Reading a nanobody interface, change by change

The starting design is a nanobody that sits against a helix-hairpin-helix protein from Microbacterium. All structures and binding outcomes here are computed, and none has been tested by experiment. Residues are numbered sequentially along each chain, not by an antibody scheme.

Target: MSAASDGLPSGIGRPALRALESAGLRTLMDVAGRSRDEIAALHGVGPAAVRTLDTALAEAGLRFSS

Starting design: QVQLVESGGGSVQAGGSLRLSCVASGDTSSIASLGWFRQAPGKEREGVAALNRRRGRAYYADSVKGRFTVSLDNAKNTVYLQMNSLKPEDTALYYCAAYRLVRSGGGPTPPYQYWGQGTQVTVSA

Computed backbone of the complex, before any changes:
């Protein structure tokens, strides 16, 4: 939840948010730069978080890079 | 098939500016989004900026917010990346990528499908 409107969706849960931040991923475009498999492999990011990210990316008109 | 061709890369001193262009050709009618990605040697590829063609909203990597601006000329099927206040950390091969909107039954949304060959940006201290 940032002042910028393209932050990560809070609905993915705190463990997933921490995992993404630890990997240096703070915006939806940061996440789009990575592969789906790479994101799914982060400790703290479960299948529900990946589905929520996939939906958030698609709504923004973005995709994972691979 | 869709082809993407990047141009506008080059060498510049820190603090300088460059404007990248990416021209899409071929079957472009269903391209939903075009975006910029980059990769420096020894580093993972990262997202830079992208724009949704229908909604017009731009999205940026945290590290480039306020310095880079993505824009789209739909008539020319061209996306631009205006890069200002360049830093040595911006040195990378910059790729344009796109995906075609396709609805198949359930399952994960397909990733970016089309990628250019890249244009090199080098920023010296």
């Amino acid at each position: 939840m940032s002042a910028a409107s393209d932050g990560l969706p809070s609905g993915i849960g705190r463990p997933a948010l921490r995992a993404l931040e630890s990997a240096g991923l703070r915006t939806l475009m940061d996440v789009a730069g990575r592969s789906r498999d790479e994101i799914a492999a982060l400790h703290g990011v479960g299948p529900a978080a990946v589905r929520t990210l996939d939906t958030a990316l698609a709504e923004a008109g973005l995709r994972f890079s691979s | 098939q869709v082809q993407l061709v990047e141009s506008g890369g080059g060498s510049v001193q820190a603090g300088g500016s460059l404007r990248l262009s990416c021209v899409a050709s071929g079957d472009t009618s269903s391209i939903a989004s075009l975006g910029w990605f980059r990769q420096a040697p020894g580093k993972e590829r990262e997202g830079v900026a992208a724009l949704n063609r229908r909604r017009g909203r731009a999205y940026y990597a945290d590290s480039v917010k306020g310095r880079f601006t993505v824009s789209l000329d739909n008539a020319k099927n061209t996306v631009y990346l205006q890069m200002n206040s360049l830093k040595p950390e911006d040195t990378a091969l910059y790729y344009c990528a796109a995906y075609r909107l396709v609805r198949s039954g359930g399952g994960p949304t397909p990733p970016y499908q089309y990628w250019g060959q890249g244009t090199q940006v080098t920023v010296s201290a």

The binder's CDR3 lies along the target's loop from Gly61 to Ser65, and Ser33 in CDR1 hydrogen-bonds to that loop's backbone. In CDR2, Ala50 and Tyr59 rest on the target's Met29. The framework joins in: Phe37 also meets Met29, while Glu44 and Lys65 form salt bridges with the target's Arg34 and Asp6. Each design is compared with the baseline, the best so far, and every change is in the binder.

1. Gln113 in CDR3 makes no steady target contact. What happens to predicted affinity with Gln113→Trp? Prediction: it rises. The tryptophan packs against the target's Leu62, Arg63 and Ser65 and hydrogen-bonds to the Arg63 backbone. Its broad ring and NH group probably suit a loop offering both packing surface and exposed backbone, outweighing a few contacts lost elsewhere in CDR3. This becomes the baseline.

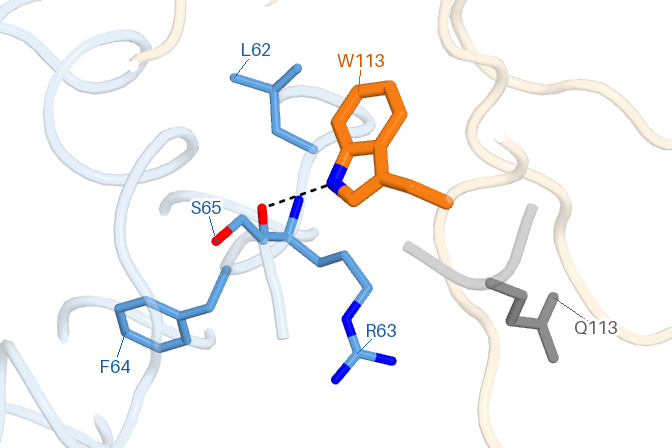
Gln113→Trp beside the target's Leu62 to Ser65, with the old side chain gray, the new one orange and target residues blue. Here and below, any dashes link polar atoms that lie close in one sampled model; the description keeps to bonds found in a majority of the models.

2. Asn52 in CDR2 hydrogen-bonds to the backbone of the target's Ala60. Would Asn52→Ser bind better or worse in the model? Prediction: neither; about the same. Serine keeps the bond, which may be why it can stand in here. The baseline retains asparagine.

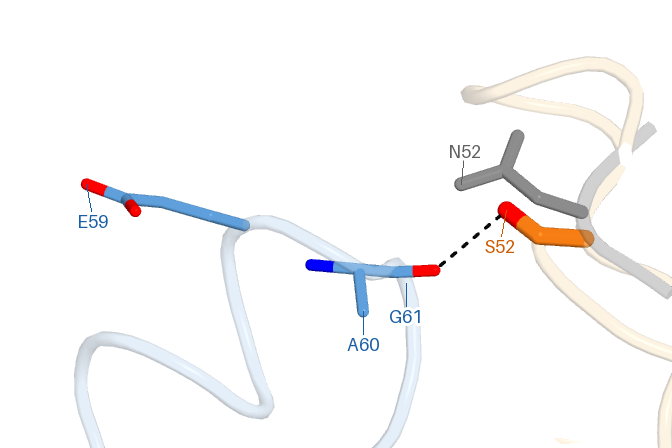
Asn52→Ser with the target's Glu59, Ala60 and Gly61.

3. Arg55 in CDR2 hydrogen-bonds to the backbone of the target's Glu59. How is the Arg55→Lys design expected to bind? Prediction: much as the baseline does. Lysine keeps the positive charge but finds no lasting contact, suggesting that this bond contributes little. The change is not kept.

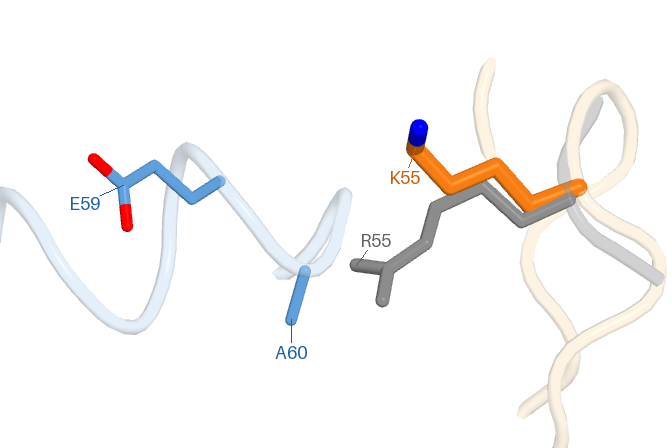
Arg55→Lys near the target's Glu59 and Ala60.

4. Ser33 hydrogen-bonds to the backbone of the target's Gly61. Would Ser33→Ile disrupt modelled binding? Prediction: yes, severely. No reliable binding arrangement emerges. Isoleucine lacks the hydroxyl, and its branched bulk probably crowds a close approach to the target's backbone. Serine stays.

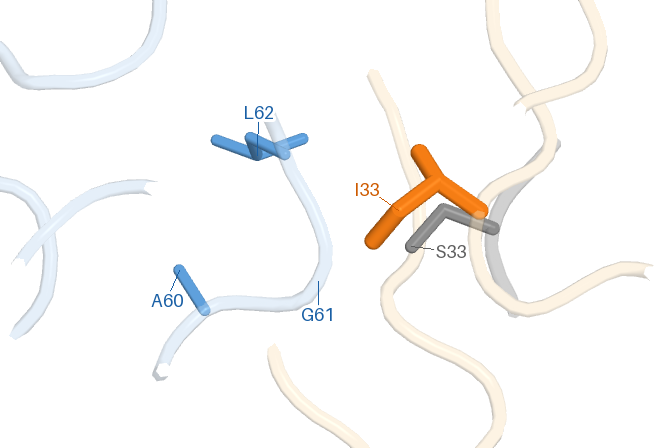
Ser33→Ile laid onto the earlier design's pose, with the target's Ala60, Gly61 and Leu62.

5. In the baseline, Tyr112 of CDR3 only grazes the target's Arg63. If we make Tyr112→Val, do we lose predicted affinity? Prediction: yes, a great deal. The binder no longer has a dependable position on the target. So faint a contact does not explain this; the ring may instead support the shape of CDR3. Tyrosine stays.

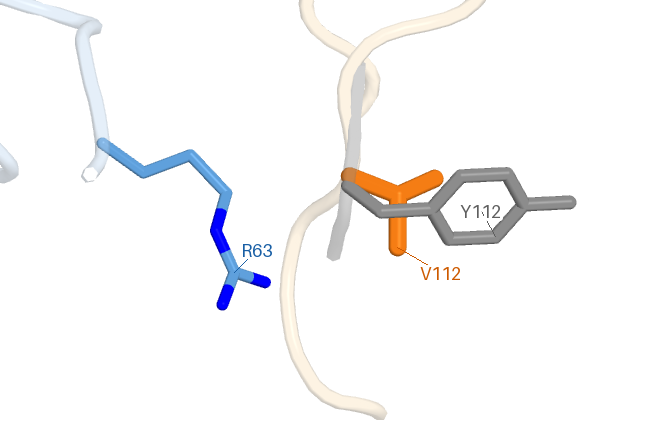
Tyr112→Val overlaid on the earlier design's pose, next to the target's Arg63.

6. Ala32 in CDR1 has no steady contact, while in CDR2 Arg55 bonds to the target's Glu59 backbone and Arg57 rests against its Ser5. Could you check whether Ala32→Leu/Arg55→Lys/Arg57→Lys is predicted to be a better binder? Prediction: yes, it is. Leu32 reaches the target's Gly61, Lys55 keeps the Glu59 bond, and Lys57 hydrogen-bonds to Ser5. The added packing and polar contact may both help, but the credit cannot be divided. All three changes enter the baseline.

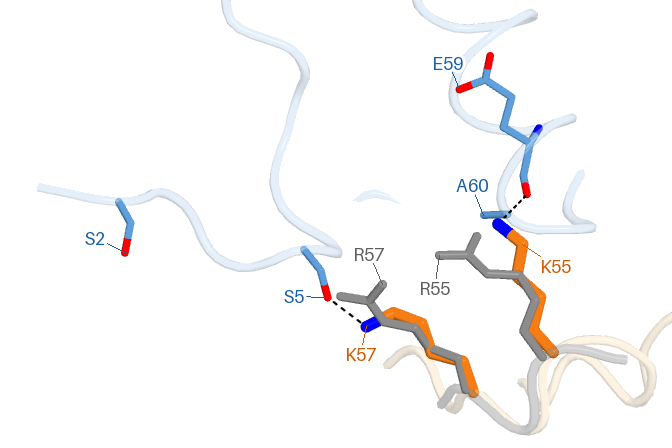
Arg57→Lys and Arg55→Lys with the target's Ser2, Ser5, Glu59 and Ala60.

7. Asn52 still bonds to the target's Ala60 backbone. What does Asn52→Ser do to predicted affinity in this baseline? Prediction: it falls. This time serine merely brushes Ala60, without the hydrogen bond. The shorter side chain apparently reaches only in some surroundings, so a change tolerated once need not be tolerated again. Asparagine stays.

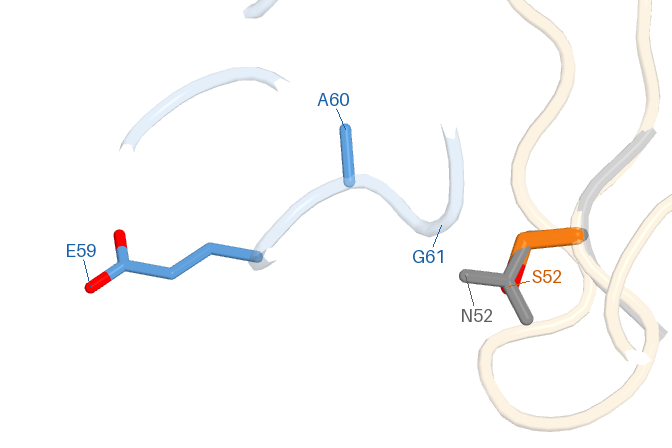
Asn52→Ser in this design, facing the target's Glu59, Ala60 and Gly61.

8. Ala50 touches the target's Met29. In CDR3, Tyr99 packs on Gly61 and Arg63 and hydrogen-bonds to the latter, while Trp113 covers Leu62, Arg63 and Ser65 and bonds to the loop's backbone. Would Ala50→Trp/Tyr99→Leu/Trp113→Gln bind better or worse in the model? Prediction: far worse. The binder shifts: Trp50 meets Met29, Leu62 and Ala60, Leu99 touches only Arg63, and Gln113 has no stable partner. Giving up the ring at 113 probably hurts, and bulk at 50 may force the shift, though this design cannot separate the causes. The baseline stands.

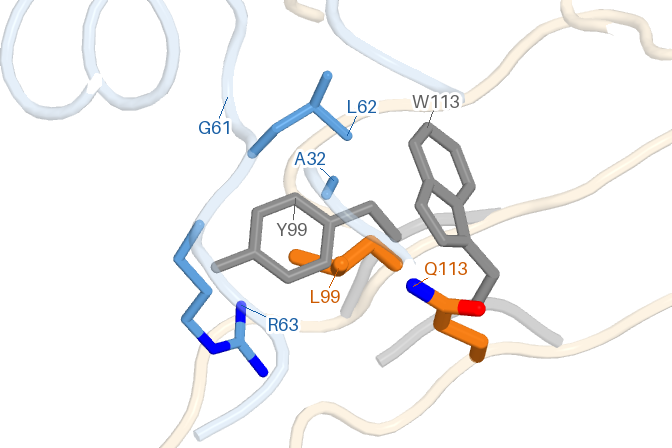
Trp113→Gln and Tyr99→Leu, with the old binder laid onto the new pose beside the target's Ala32, Gly61, Leu62 and Arg63.

9. Pro108 in CDR3 now makes no steady target contact. How is the Pro108→Gly design expected to bind? Prediction: about as the baseline does. Glycine finds no partner either, and its extra flexibility seems tolerable away from the target. Proline stays.

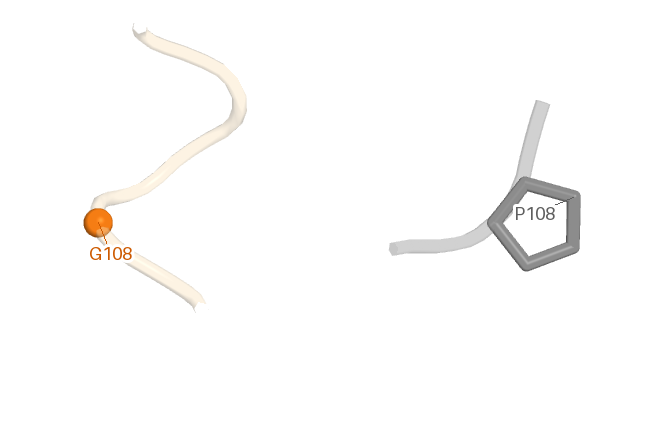
Pro108→Gly, with the old binder laid onto the new pose and no target residue close enough to draw.

10. Asn52 holds its hydrogen bond to the target's Ala60. Would Asn52→Leu disrupt modelled binding? Prediction: yes, badly. Leucine only skims Glu59, Ala60 and Gly61, and the binder's Leu32 and Lys55 lose their contacts too. It is about the size of asparagine but nonpolar, so the missing hydrogen bond is the likely cause. The change is dropped.

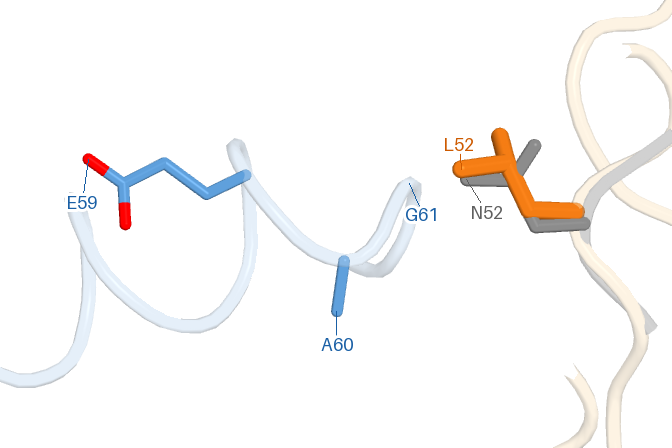
Asn52→Leu alongside the target's Glu59, Ala60 and Gly61.

11. Tyr59 packs against the target's Asp6, Met29, Ala60 and Leu62. If we make Tyr59→Ile, do we lose predicted affinity? Prediction: yes, it falls sharply. Isoleucine touches the same residues, although the binder's Trp113 loses its packing on Arg63. The contacts hardly explain so large a drop; perhaps tyrosine's long, flat side chain fills this space more snugly. Tyrosine stays.

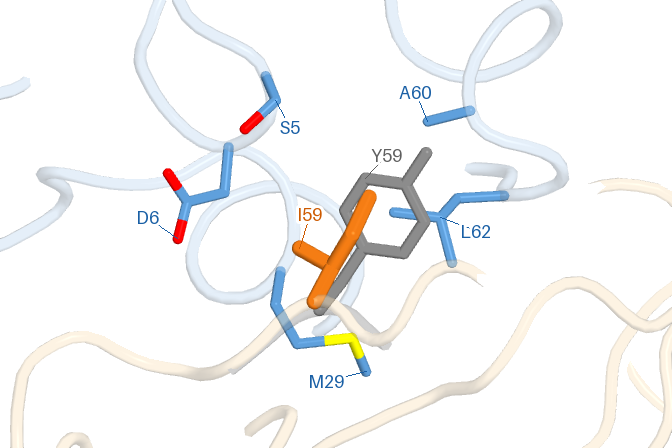
Tyr59→Ile among the target's Ser5, Asp6, Met29, Ala60 and Leu62.

12. Leu32 rests on the target's Gly61, Tyr59 fills the patch around Met29, and Tyr99 meets Gly61 and Arg63. Is Leu32→Ile/Tyr59→Gln/Tyr99→Phe predicted to be a better binder? Prediction: no, a much poorer one. Ile32 scarcely reaches Gly61, Gln59 misses Asp6, and Phe99 keeps only the packing on Arg63. The binder's Asn52 also loses its bond. Replacing Tyr59 is a plausible cause, given the previous design, but any of the three may contribute. None is kept.

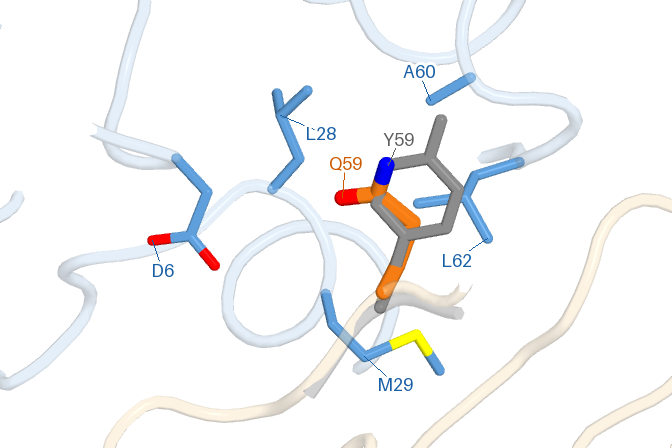
Tyr59→Gln with the target's Asp6, Leu28, Met29, Ala60 and Leu62.

13. Tyr99 packs on the target's Gly61 and Arg63 and hydrogen-bonds to Arg63. What happens to predicted affinity with Tyr99→Leu alone? Prediction: it rises. Leucine packs against Leu62 and Arg63, and the binder's Pro111 gains a backbone hydrogen bond to Arg63, though Leu32 leaves Gly61. A compact nonpolar side chain seems to fit Leu62 well enough to offset the lost hydroxyl. This suggests that the other changes drove the loss in design 8. Leu99 joins the baseline.

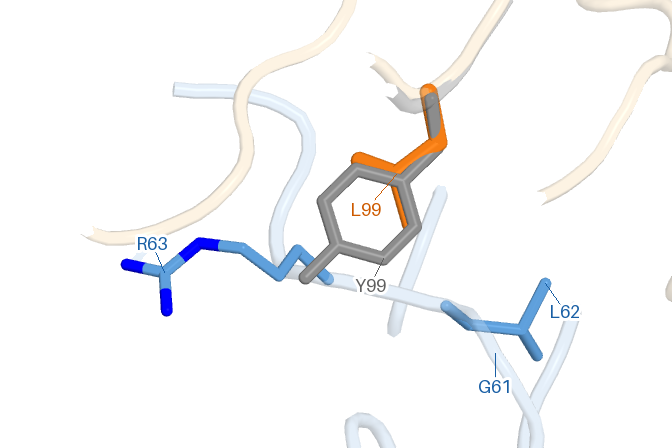
Tyr99→Leu beside the target's Gly61, Leu62 and Arg63.

14. Tyr59 now touches the target's Asp6, Ala60 and Leu62, Pro111 packs and bonds with Arg63, and Trp113 lies along the same loop. Would Tyr59→Lys/Pro111→Tyr/Trp113→Val bind better or worse in the model? Prediction: far worse. No trustworthy complex forms. Losing two well-packed aromatic rings is a likely reason, although the proline may matter too. The baseline stands.

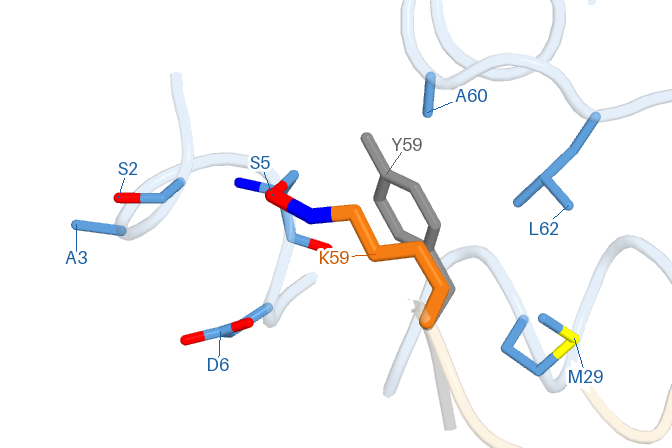
Tyr59→Lys with the target's Ser2, Ala3, Ser5, Asp6, Met29, Ala60 and Leu62.

15. Pro110 in CDR3 makes only glancing contact with the target's Arg63. How is the Pro110→Asp design expected to bind? Prediction: on a par with the baseline. Aspartate also just brushes Arg63 and forms no salt bridge, so a nearby opposite charge appears insufficient by itself. Proline stays.

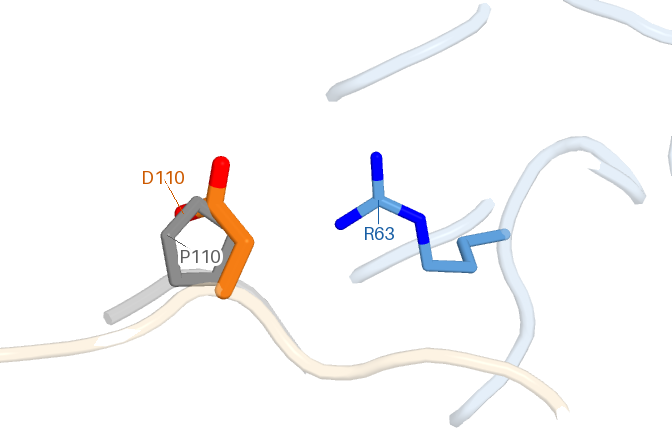
Pro110→Asp near the target's Arg63.

16. Ser33 bonds to the target's Gly61, Tyr59 meets Asp6, Ala60 and Leu62, and Trp113 covers Leu62, Arg63 and Ser65. Would Ser33→Glu/Tyr59→Ala/Trp113→Tyr disrupt modelled binding? Prediction: yes, heavily. The binder's placement becomes uncertain. Glutamate may be too large for position 33 and alanine too small for 59, while tyrosine at 113 cannot be judged in this company. None is kept.

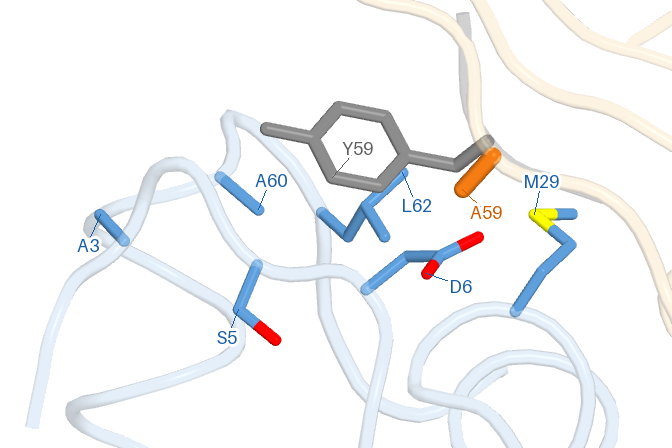
Tyr59→Ala set onto the earlier design's pose, with the target's Ala3, Ser5, Asp6, Met29, Ala60 and Leu62.

17. Lys55 bonds to the target's Glu59 backbone, Tyr59 packs on Asp6, Ala60 and Leu62, and Leu99 meets Leu62 and Arg63. If we make Lys55→Gly/Tyr59→Phe/Leu99→Gln, do we lose predicted affinity? Prediction: yes, steeply. No convincing pose is found. Glycine may loosen CDR2, phenylalanine lacks tyrosine's hydroxyl, and glutamine puts a polar group at a nonpolar contact, but no single cause can be picked out. The baseline stands.

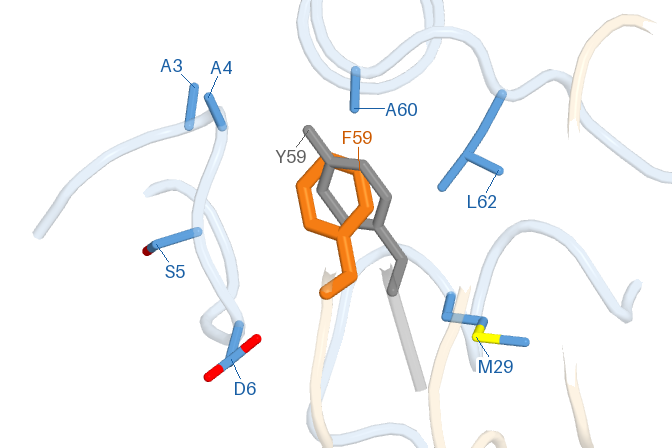
Tyr59→Phe with the target's Ala3 to Asp6, Met29, Ala60 and Leu62.

The best is design 13, which carries Ala32→Leu/Arg55→Lys/Arg57→Lys/Tyr99→Leu/Gln113→Trp. It is predicted to bind far better than the start, with a confidently modelled interface.

Final design: QVQLVESGGGSVQAGGSLRLSCVASGDTSSILSLGWFRQAPGKEREGVAALNRRKGKAYYADSVKGRFTVSLDNAKNTVYLQMNSLKPEDTALYYCAALRLVRSGGGPTPPYWYWGQGTQVTVSA

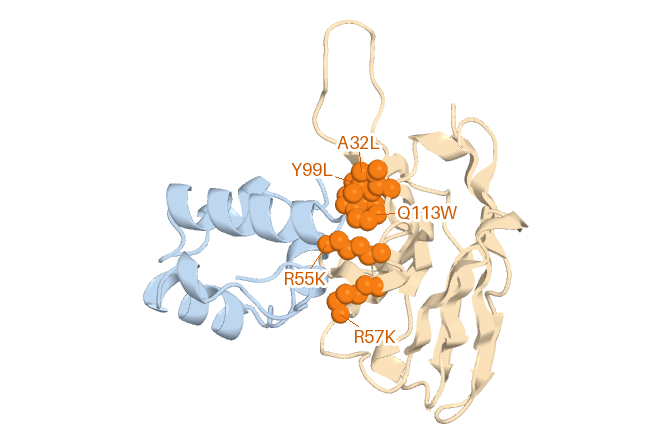
The whole final complex, target pale blue and binder pale orange, with side chains that differ from the start as orange spheres.

For this target, the predictions favor a binder that grips the stretch from Glu59 to Ser65 with both packing and backbone hydrogen bonds. On the binder, that means tryptophan at 113 and leucine at 99 against the target's Leu62 and Arg63, a small polar serine at 33 for Gly61, and asparagine at 52 for Ala60. Tyrosine is favored at 59, between the target's Asp6, Ala60 and Leu62, and at 112 despite little direct contact. Leu32, Lys55 and Lys57 are supported only as a group. The framework's packing on Met29 and salt bridges to Asp6, Arg26 and Arg34 complete the interface, though they are never varied. Binder positions 108 and 110 tolerate the changes tried, without gain. The predictions argue against bulky nonpolar side chains at 33 or 52, and against trading the aromatic rings at 59, 112 or 113 for smaller groups.